A tryptophan sits among aromatic and aliphatic side chains in the binding site of this target, a fungal peptidylprolyl isomerase. The binder was a nanobody, varied stepwise, with each variant built on the best design so far, called the template. Every structure and binding outcome described here was computed, not measured.

Target sequence: MRFLTLLTFIPAVALALDKPLDIARTHTVECTRKTQRGDTINVHYRGTLAADGSEFDASYNRGQPLSFVVGQGQVIKGWDEGLLDMCPGDKRTLTIQPEWAYGDRGVGPIPGGSVLVFETELVGIQGVKKDEL

Starting nanobody: EVQLVESGGGLVQPGGSLRLSCAASGFSFYDIPGIGWVRRAPGKGEELVAYLNLVYGTTDYADSVKGRFTISADISKNTAYLQMNSLRVEDTAVYYCAKPPDLVSFMLDHWGQGTLVTVSS

A model of the two together, with the target as the first chain:
């Protein structure tokens, strides 16, 4: 299957912006092979609205992690940037402004303009054996 | 019940045009982050042909169809479209409309039944 190149819709800005992404490392695991763009990764997550803490989605409710190719626009920009440089077993809380999430429009239970909080866990990197980490 | 129903396929000569439609029921396009078209040609696997990001309003196309195909959607009609121009024999395939499985993924996992496009002289 061909990958979508969603990163091309990000406006080019010559200066560093205050990134609309805050990363809190809540659990770290030592490894030598960390996630990079183009990896197929398996991620557990719980998503909540920052405004009131209400949960809008969680992979745990489906009993399995979400699998995707990181850094290639298969997920919101905050995930594509926030799930790089991770070891299997790492946990991160991502706080994502609407510009790197679902914008002014929103989607389903996520109102427009929502700041989102994702508790994430990297379950694995496909094709990477434990003895190669 | 969540359904995607494709229509508009058929037999067309090389150089011709077709417009495919994808009518959704059981959910609203407001409730999904994106919609796309995938094709399965004889002797080939699946190819993502076109993707419309409904959150950002952006589109992406397979190299094989760039400049010839256009994806669009009418959210008020809960319908997506694929305009296919300058059709080639190589575009012969079953075309499927697809949506993401959840809110966080733009990947396409839930497919309709498909509509056959045959490009032949």
């Amino acid at each position: 299957m061909r990958f979508l190149t969603l990163l091309t819709f990000i406006p080019a800005v010559a200066l560093a912006l205050d990134k609309p992404l805050d990363i809190a490392r809540t659990h770290t695991v030592e490894c030598t092979r960390k996630t990079q763009r183009g990896d197929t990764i398996n991620v557990h997550y719980r998503g909540t609205l920052a405004a009131d803490g209400s949960e809008f989605d969680a992979s745990y409710n489906r009993g399995q992690p979400l699998s995707f190719v990181v850094g290639q626009g298969q997920v919101i920009k905050g995930w594509d940037e926030g799930l790089l440089d991770m070891c299997p077993g790492d946990k991160r809380t991502l706080t994502i402004q609407p510009e790197w999430a679902y914008g002014d429009r929103g989607v389903g239970p996520i109102p427009g303009g929502s700041v989102l909080v994702f508790e994430t866990e990297l379950v694995g990197i496909q094709g990477v054996k434990k003895d190669e980490l | 019940e969540v359904q995607l129903v494709e229509s508009g396929g058929g037999l067309v000569q090389p150089g011709g045009s077709l417009r495919l439609s994808c009518a959704a029921s059981g959910f609203s396009f407001y409730d999904i982050p994106g919609i796309g078209w995938v094709r399965r040609a004889p002797g080939k696997g699946e190819e993502l042909v076109a993707y419309l990001n409904l959150v950002y309003g952006t589109t992406d196309y397979a190299d094989s169809v760039k400049g010839r195909f256009t994806i669009s959607a009418d959210i008020s009609k809960n319908t997506a479209y694929l305009q296919m121009n300058s059709l080639r024999v190589e575009d012969t395939a079953v075309y499927y409309c697809a949506k993401p499985p959840d809110l966080v993924s733009f990947m396409l996992d839930h497919w309709g039944q498909g509509t056959l496009v045959t490009v032949s002289s």

Residues are numbered sequentially along each chain, not by an antibody scheme. In the starting model, the nanobody's CDR3 placed Val104 against that tryptophan, target Trp79, while CDR1 and CDR2 met the target loop running from Ala101 to Pro109.

## Tyr30Arg/Met107Ile

Pairing Tyr30Arg in CDR1 with Met107Ile in CDR3 left predicted binding about the same. Tyr30 had made a backbone-to-backbone hydrogen bond with target Gly108, whereas arginine only grazed target Val107 and Gly108. Isoleucine rested against target Phe68 and Gln74, as methionine had. The starting design remained the template.

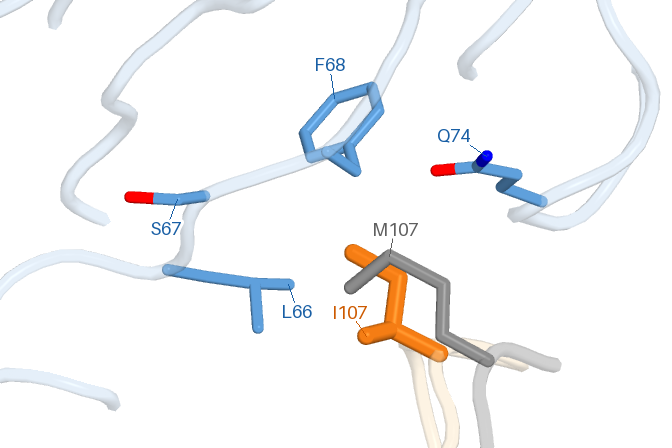
Met107Ile, with the old side chain in gray, the new one in orange, and target Leu66, Ser67, Phe68 and Gln74 in blue. In every panel, a dashed line is a polar contact in that particular model; the text counts only contacts that most of the models share.

## Met107Leu

Met107Leu alone made no appreciable difference to predicted binding and was not kept. Leucine stayed against target Gln74 but lacked methionine's contact with target Phe68, which suggests that this edge of the site did not demand an exact hydrophobic shape.

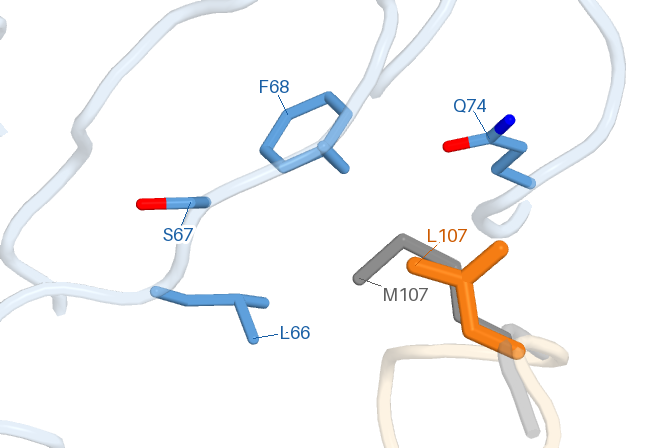
Met107Leu beside target Leu66, Ser67, Phe68 and Gln74.

## Pro101Gly

The CDR3 variant Pro101Gly was predicted to bind more tightly and became the template. Neither residue had a steady contact with the target, so contacts do not explain the gain. Glycine allows backbone angles that proline forbids, and it may have helped the following residues settle into the site.

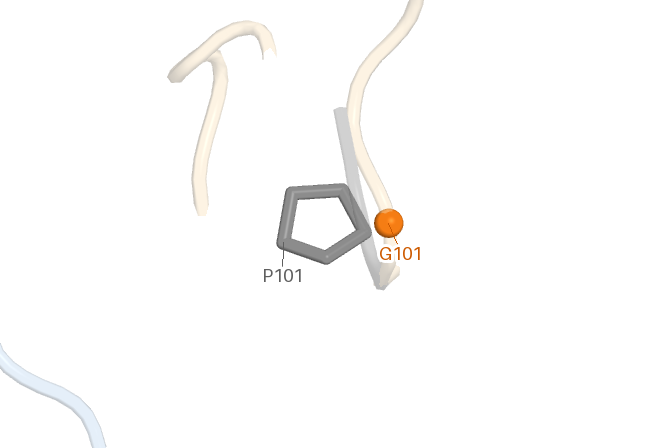
Pro101Gly, with no target residue near enough to be drawn.

## Met107Leu with Gly101

On the new template, Met107Leu again left predicted binding essentially unchanged and was set aside. This time leucine reached both target Phe68 and Gln74, so one hydrophobic side chain appeared simply to stand in for another of similar size.

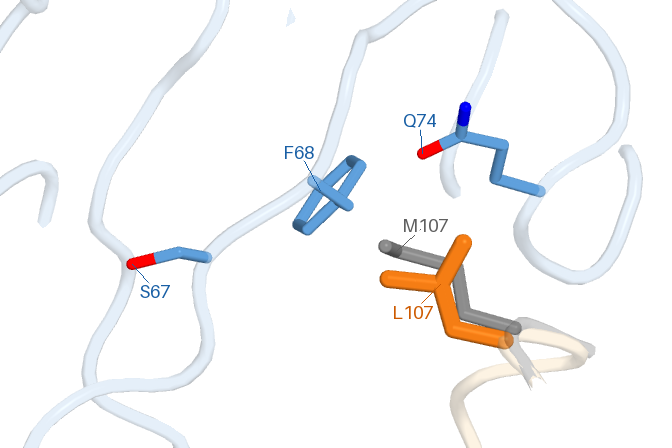
Met107Leu beside target Ser67, Phe68 and Gln74.

## Phe106Pro

With Phe106Pro in CDR3, the nanobody was predicted to bind more weakly, and the mutation was dropped. Phenylalanine had lain along target Gln74, Val75 and Ile76, its backbone hydrogen-bonded to that of Gln74. Proline retained only packing against Gln74. Binder Val104 also lost its hydrogen bond to target Tyr102, and binder Met107 left target Phe68 and Gln74, although binder Tyr56 gained a bond to the backbone of target Glu99. Having neither an aromatic ring nor an amide hydrogen, proline probably unsettled this whole stretch of CDR3.

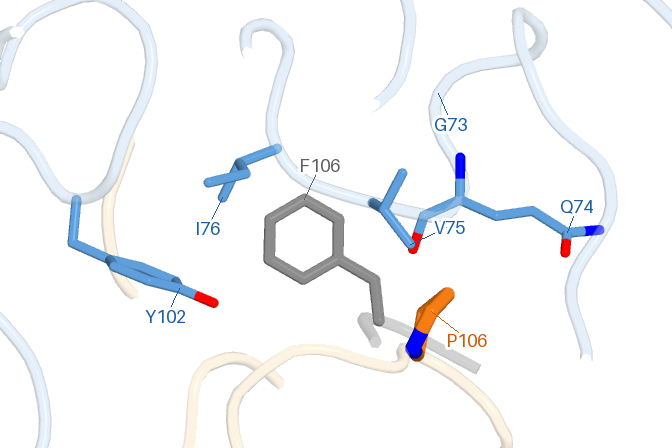
Phe106Pro with target Gly73, Gln74, Val75, Ile76 and Tyr102.

## Tyr30Leu

Predicted binding held level with Tyr30Leu, and the template stayed as it was. In this template, CDR1's Tyr30 only brushed target Arg105, Val107 and Gly108. Leucine restored the backbone hydrogen bond to target Gly108, but that bond apparently added little.

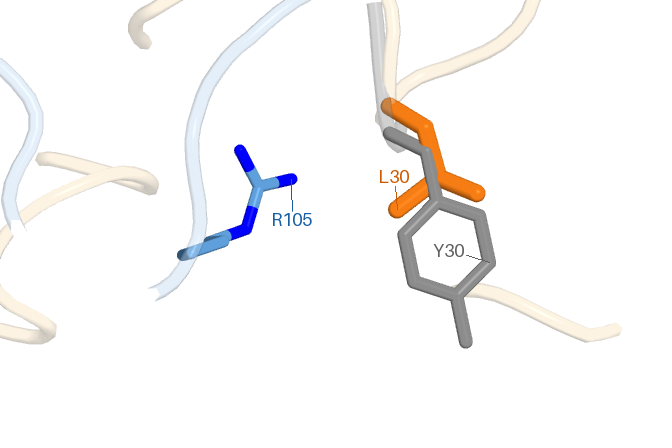
Tyr30Leu near target Arg105.

## Val55Trp/Tyr56Asn

The CDR2 double mutation Val55Trp/Tyr56Asn gave a variant predicted to bind far more weakly, and it was discarded. Val55 had sat against target Tyr102, and Tyr56 had hydrogen-bonded to the backbone of target Ala101. The variant could not be placed reliably, so its contacts are unknown. Tryptophan may have been too bulky or asparagine too short, but the two effects cannot be separated here.

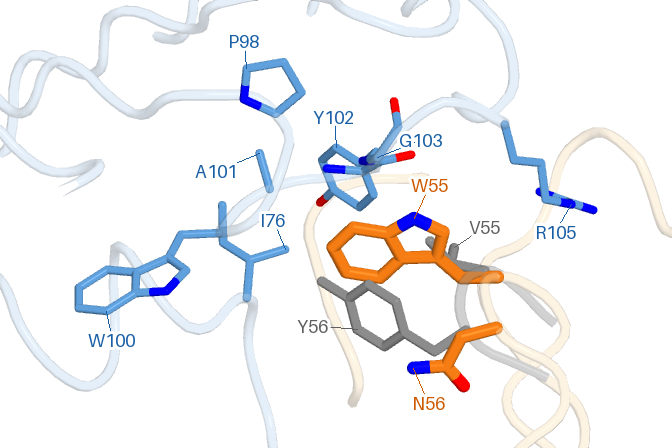
Val55Trp/Tyr56Asn laid onto the template's pose, with target Ile76, Pro98, Trp100, Ala101, Tyr102, Gly103 and Arg105.

## Tyr30Phe

The Tyr30Phe variant was predicted to bind about as tightly as the template and was not adopted. Removing the hydroxyl exchanged tyrosine's glancing contacts for a backbone hydrogen bond with target Gly108. As with leucine, the result suggests that neither this bond nor the exact side chain mattered much.

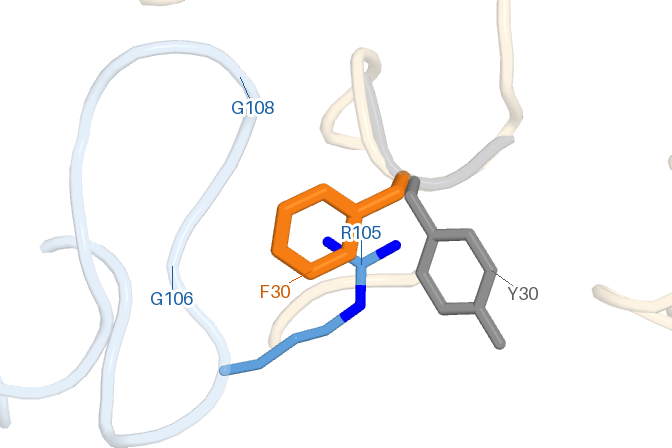
Tyr30Phe near target Arg105, Gly106 and Gly108.

## Tyr56Lys

Tyr56Lys weakened predicted binding greatly, so tyrosine stayed. Where tyrosine had reached the backbone of target Ala101, the lysine variant yielded no trustworthy pose. A flexible, charged chain may be a poor substitute for a rigid ring that holds a hydroxyl in place. Losing tyrosine could also account for the earlier CDR2 result, though Val55Trp was never tested alone.

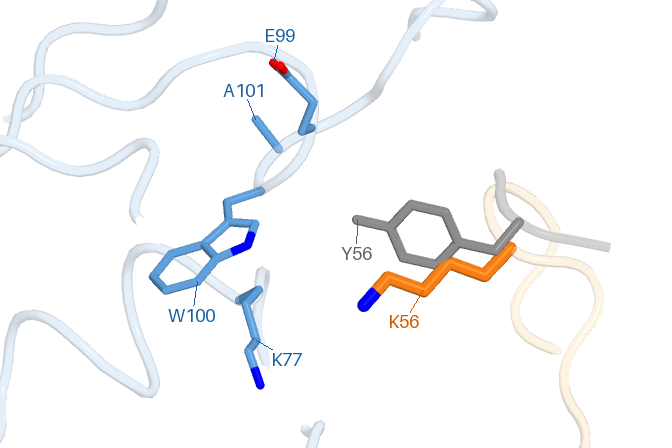
Tyr56Lys with target Lys77, Glu99, Trp100 and Ala101.

## Pro33Met

Pro33Met in CDR1 led to tighter predicted binding and was carried forward. Proline had scarcely reached target Val107, while the longer methionine lay against target Tyr102. CDR3 adjusted too: Leu103 gained contact with target Asp57, and Val104 traded its backbone hydrogen bond to target Tyr102 for one with the backbone of target Ile76. The gain may reflect methionine's good fit against an aromatic ring, the reseating of CDR3, or both.

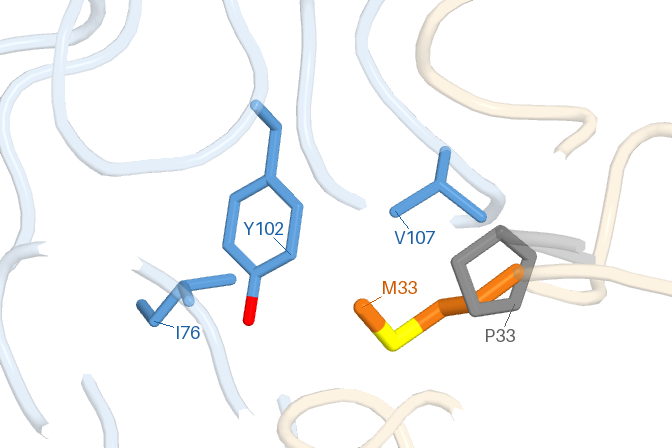
Pro33Met with target Ile76, Tyr102 and Val107.

## Leu54Glu/Met107Leu

The variant combining Leu54Glu in CDR2 with Met107Leu in CDR3 was predicted to bind more tightly, and both mutations entered the template. Glu54 kept leucine's backbone hydrogen bond to target Arg105 and added a salt bridge to the same residue. Leu107 preserved the packing against target Phe68 and Gln74. Elsewhere, binder Met33 picked up target Val107, and binder Tyr30 lost its intermittent bond to target Gly108. Because Met107Leu alone had been neutral, the new charge pair is the likelier cause, although Leu54Glu was not tested separately.

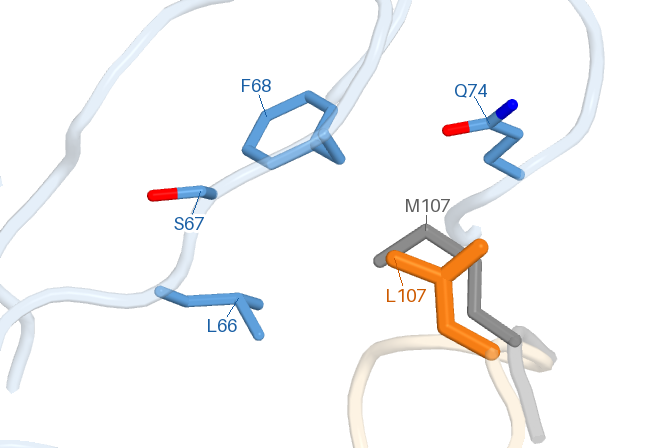
Met107Leu, one of the paired mutations, with target Leu66, Ser67, Phe68 and Gln74.

## Leu103Gly

After Leu103Gly in CDR3, the nanobody was predicted to bind far more weakly, and leucine was retained. It had nestled against target Phe56, Asp57 and Pro109, with backbone hydrogen bonds to target Asp57 and Tyr102. Glycine merely skimmed Pro109, and the pose shifted.

The salt bridge from binder Glu54 broke, binder Asp31 left target Gly108, and binder Met33 moved from target Val107 to Val75. New contacts from binder Ile32 to target Arg105 and from binder Tyr56 to target Ile76 did not compensate. Leucine's side chain thus seemed to anchor the nanobody's orientation.

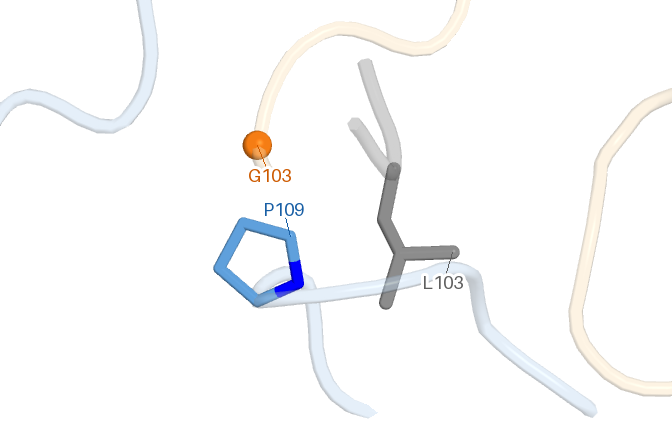
Leu103Gly near target Pro109, with the old binder laid onto the new pose.

## Ser105Tyr

Much weaker binding was predicted for Ser105Tyr in CDR3, which was not kept. Serine had fitted against target Leu66, but the tyrosine variant had no dependable placement from which to read contacts. A plausible reading is that the loop lay too close to the target here to admit a large ring.

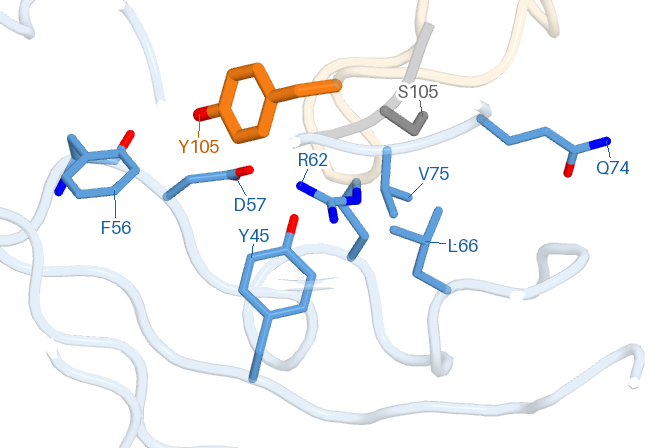
Ser105Tyr laid onto the template's pose, with target Tyr45, Phe56, Asp57, Arg62, Leu66, Gln74 and Val75.

## Met33Leu/Asp102Asn

Carrying Met33Leu in CDR1 and Asp102Asn in CDR3, this variant was predicted to bind more weakly, and the template stood. Leu33 touched target Tyr102 and Val107, as methionine had. Asp102 had leaned on target Leu66 while lying near the like charge of target Asp57. Asparagine removed that repulsion but made only faint contact with target Tyr45, Asp57, Arg62 and Leu66. New hydrogen bonds from binder Tyr30 and Ser105 to the backbones of target Gly108 and Gln74, respectively, did not offset the loss. The looser fit at position 102 may be responsible, but neither mutation was isolated.

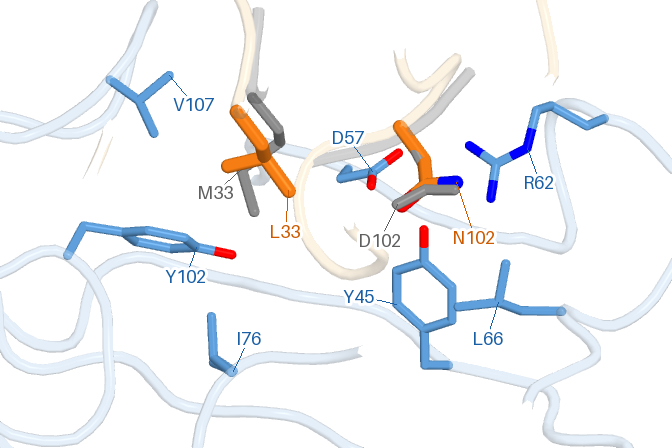
Met33Leu/Asp102Asn with target Tyr45, Asp57, Arg62, Leu66, Ile76, Tyr102 and Val107.

## Asp102Glu

The Asp102Glu variant was predicted to bind far more weakly and was rejected. Glutamate kept the contact with target Leu66, no longer sat close to target Asp57, and packed against target Arg62 in a salt bridge. However, binder Leu103 lost its packing against target Phe56 and Asp57, and binder Met33 lost target Val107. The extra methylene may have secured a local charge pair at the cost of more valuable packing nearby.

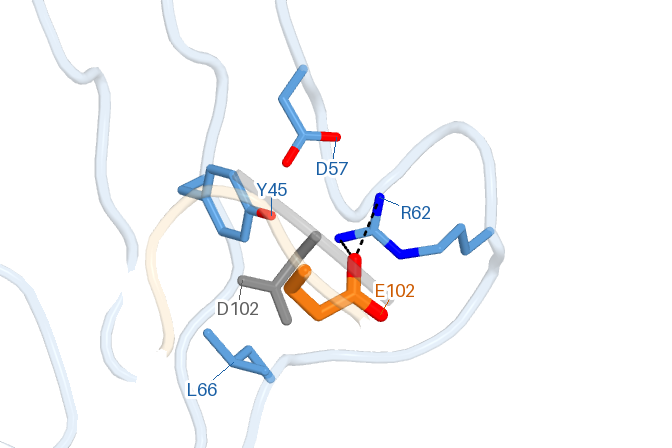
Asp102Glu with target Tyr45, Asp57, Arg62 and Leu66.

## What the predictions favor

The best design carried Pro33Met/Leu54Glu/Pro101Gly/Met107Leu and was predicted to bind far more tightly than the starting nanobody, with a confidently modelled interface.

Final nanobody: EVQLVESGGGLVQPGGSLRLSCAASGFSFYDIMGIGWVRRAPGKGEELVAYLNEVYGTTDYADSVKGRFTISADISKNTAYLQMNSLRVEDTAVYYCAKPGDLVSFLLDHWGQGTLVTVSS

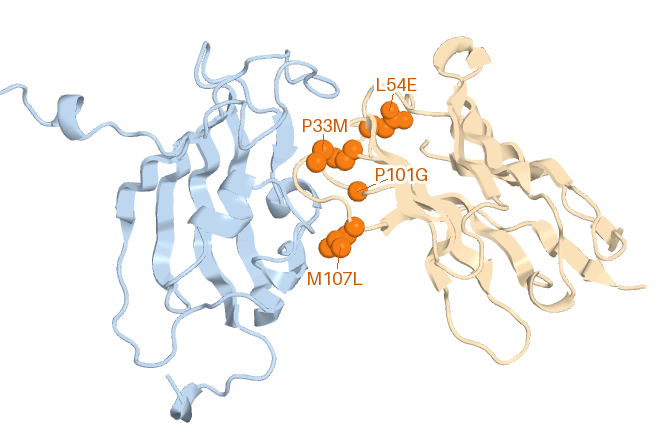
The whole final complex, with the target in pale blue, the binder in pale orange and the side chains that differ from the start as orange spheres.

The predictions favor a binder whose CDR3 carries the interface with hydrophobic side chains. Leu103 lay against target Phe56 and Pro109, Val104 sat among target Tyr45, Leu66, Val75, Trp79 and Phe118, and Phe106 covered target Val75. Backbone hydrogen bonds to target Asp57, Gln74, Ile76 and Tyr102 secured this stretch. Around it, the favored binder residues were small: glycine at 101, aspartate at 102 and serine at 105.

In the other binder loops, the models favor methionine at 33 and valine at 55 against target Tyr102, and probably an acid at 54 facing target Arg105. Tyrosine at 56 appears worth keeping, though it had no steady contact in the final model. Binder positions 30 and 107 tolerated the substitutions tried. The predictions argue against removing the side chain at 103, placing proline at 106 or lysine at 56, adding a bulky ring at 105, and lengthening the acid at 102, even to gain a salt bridge.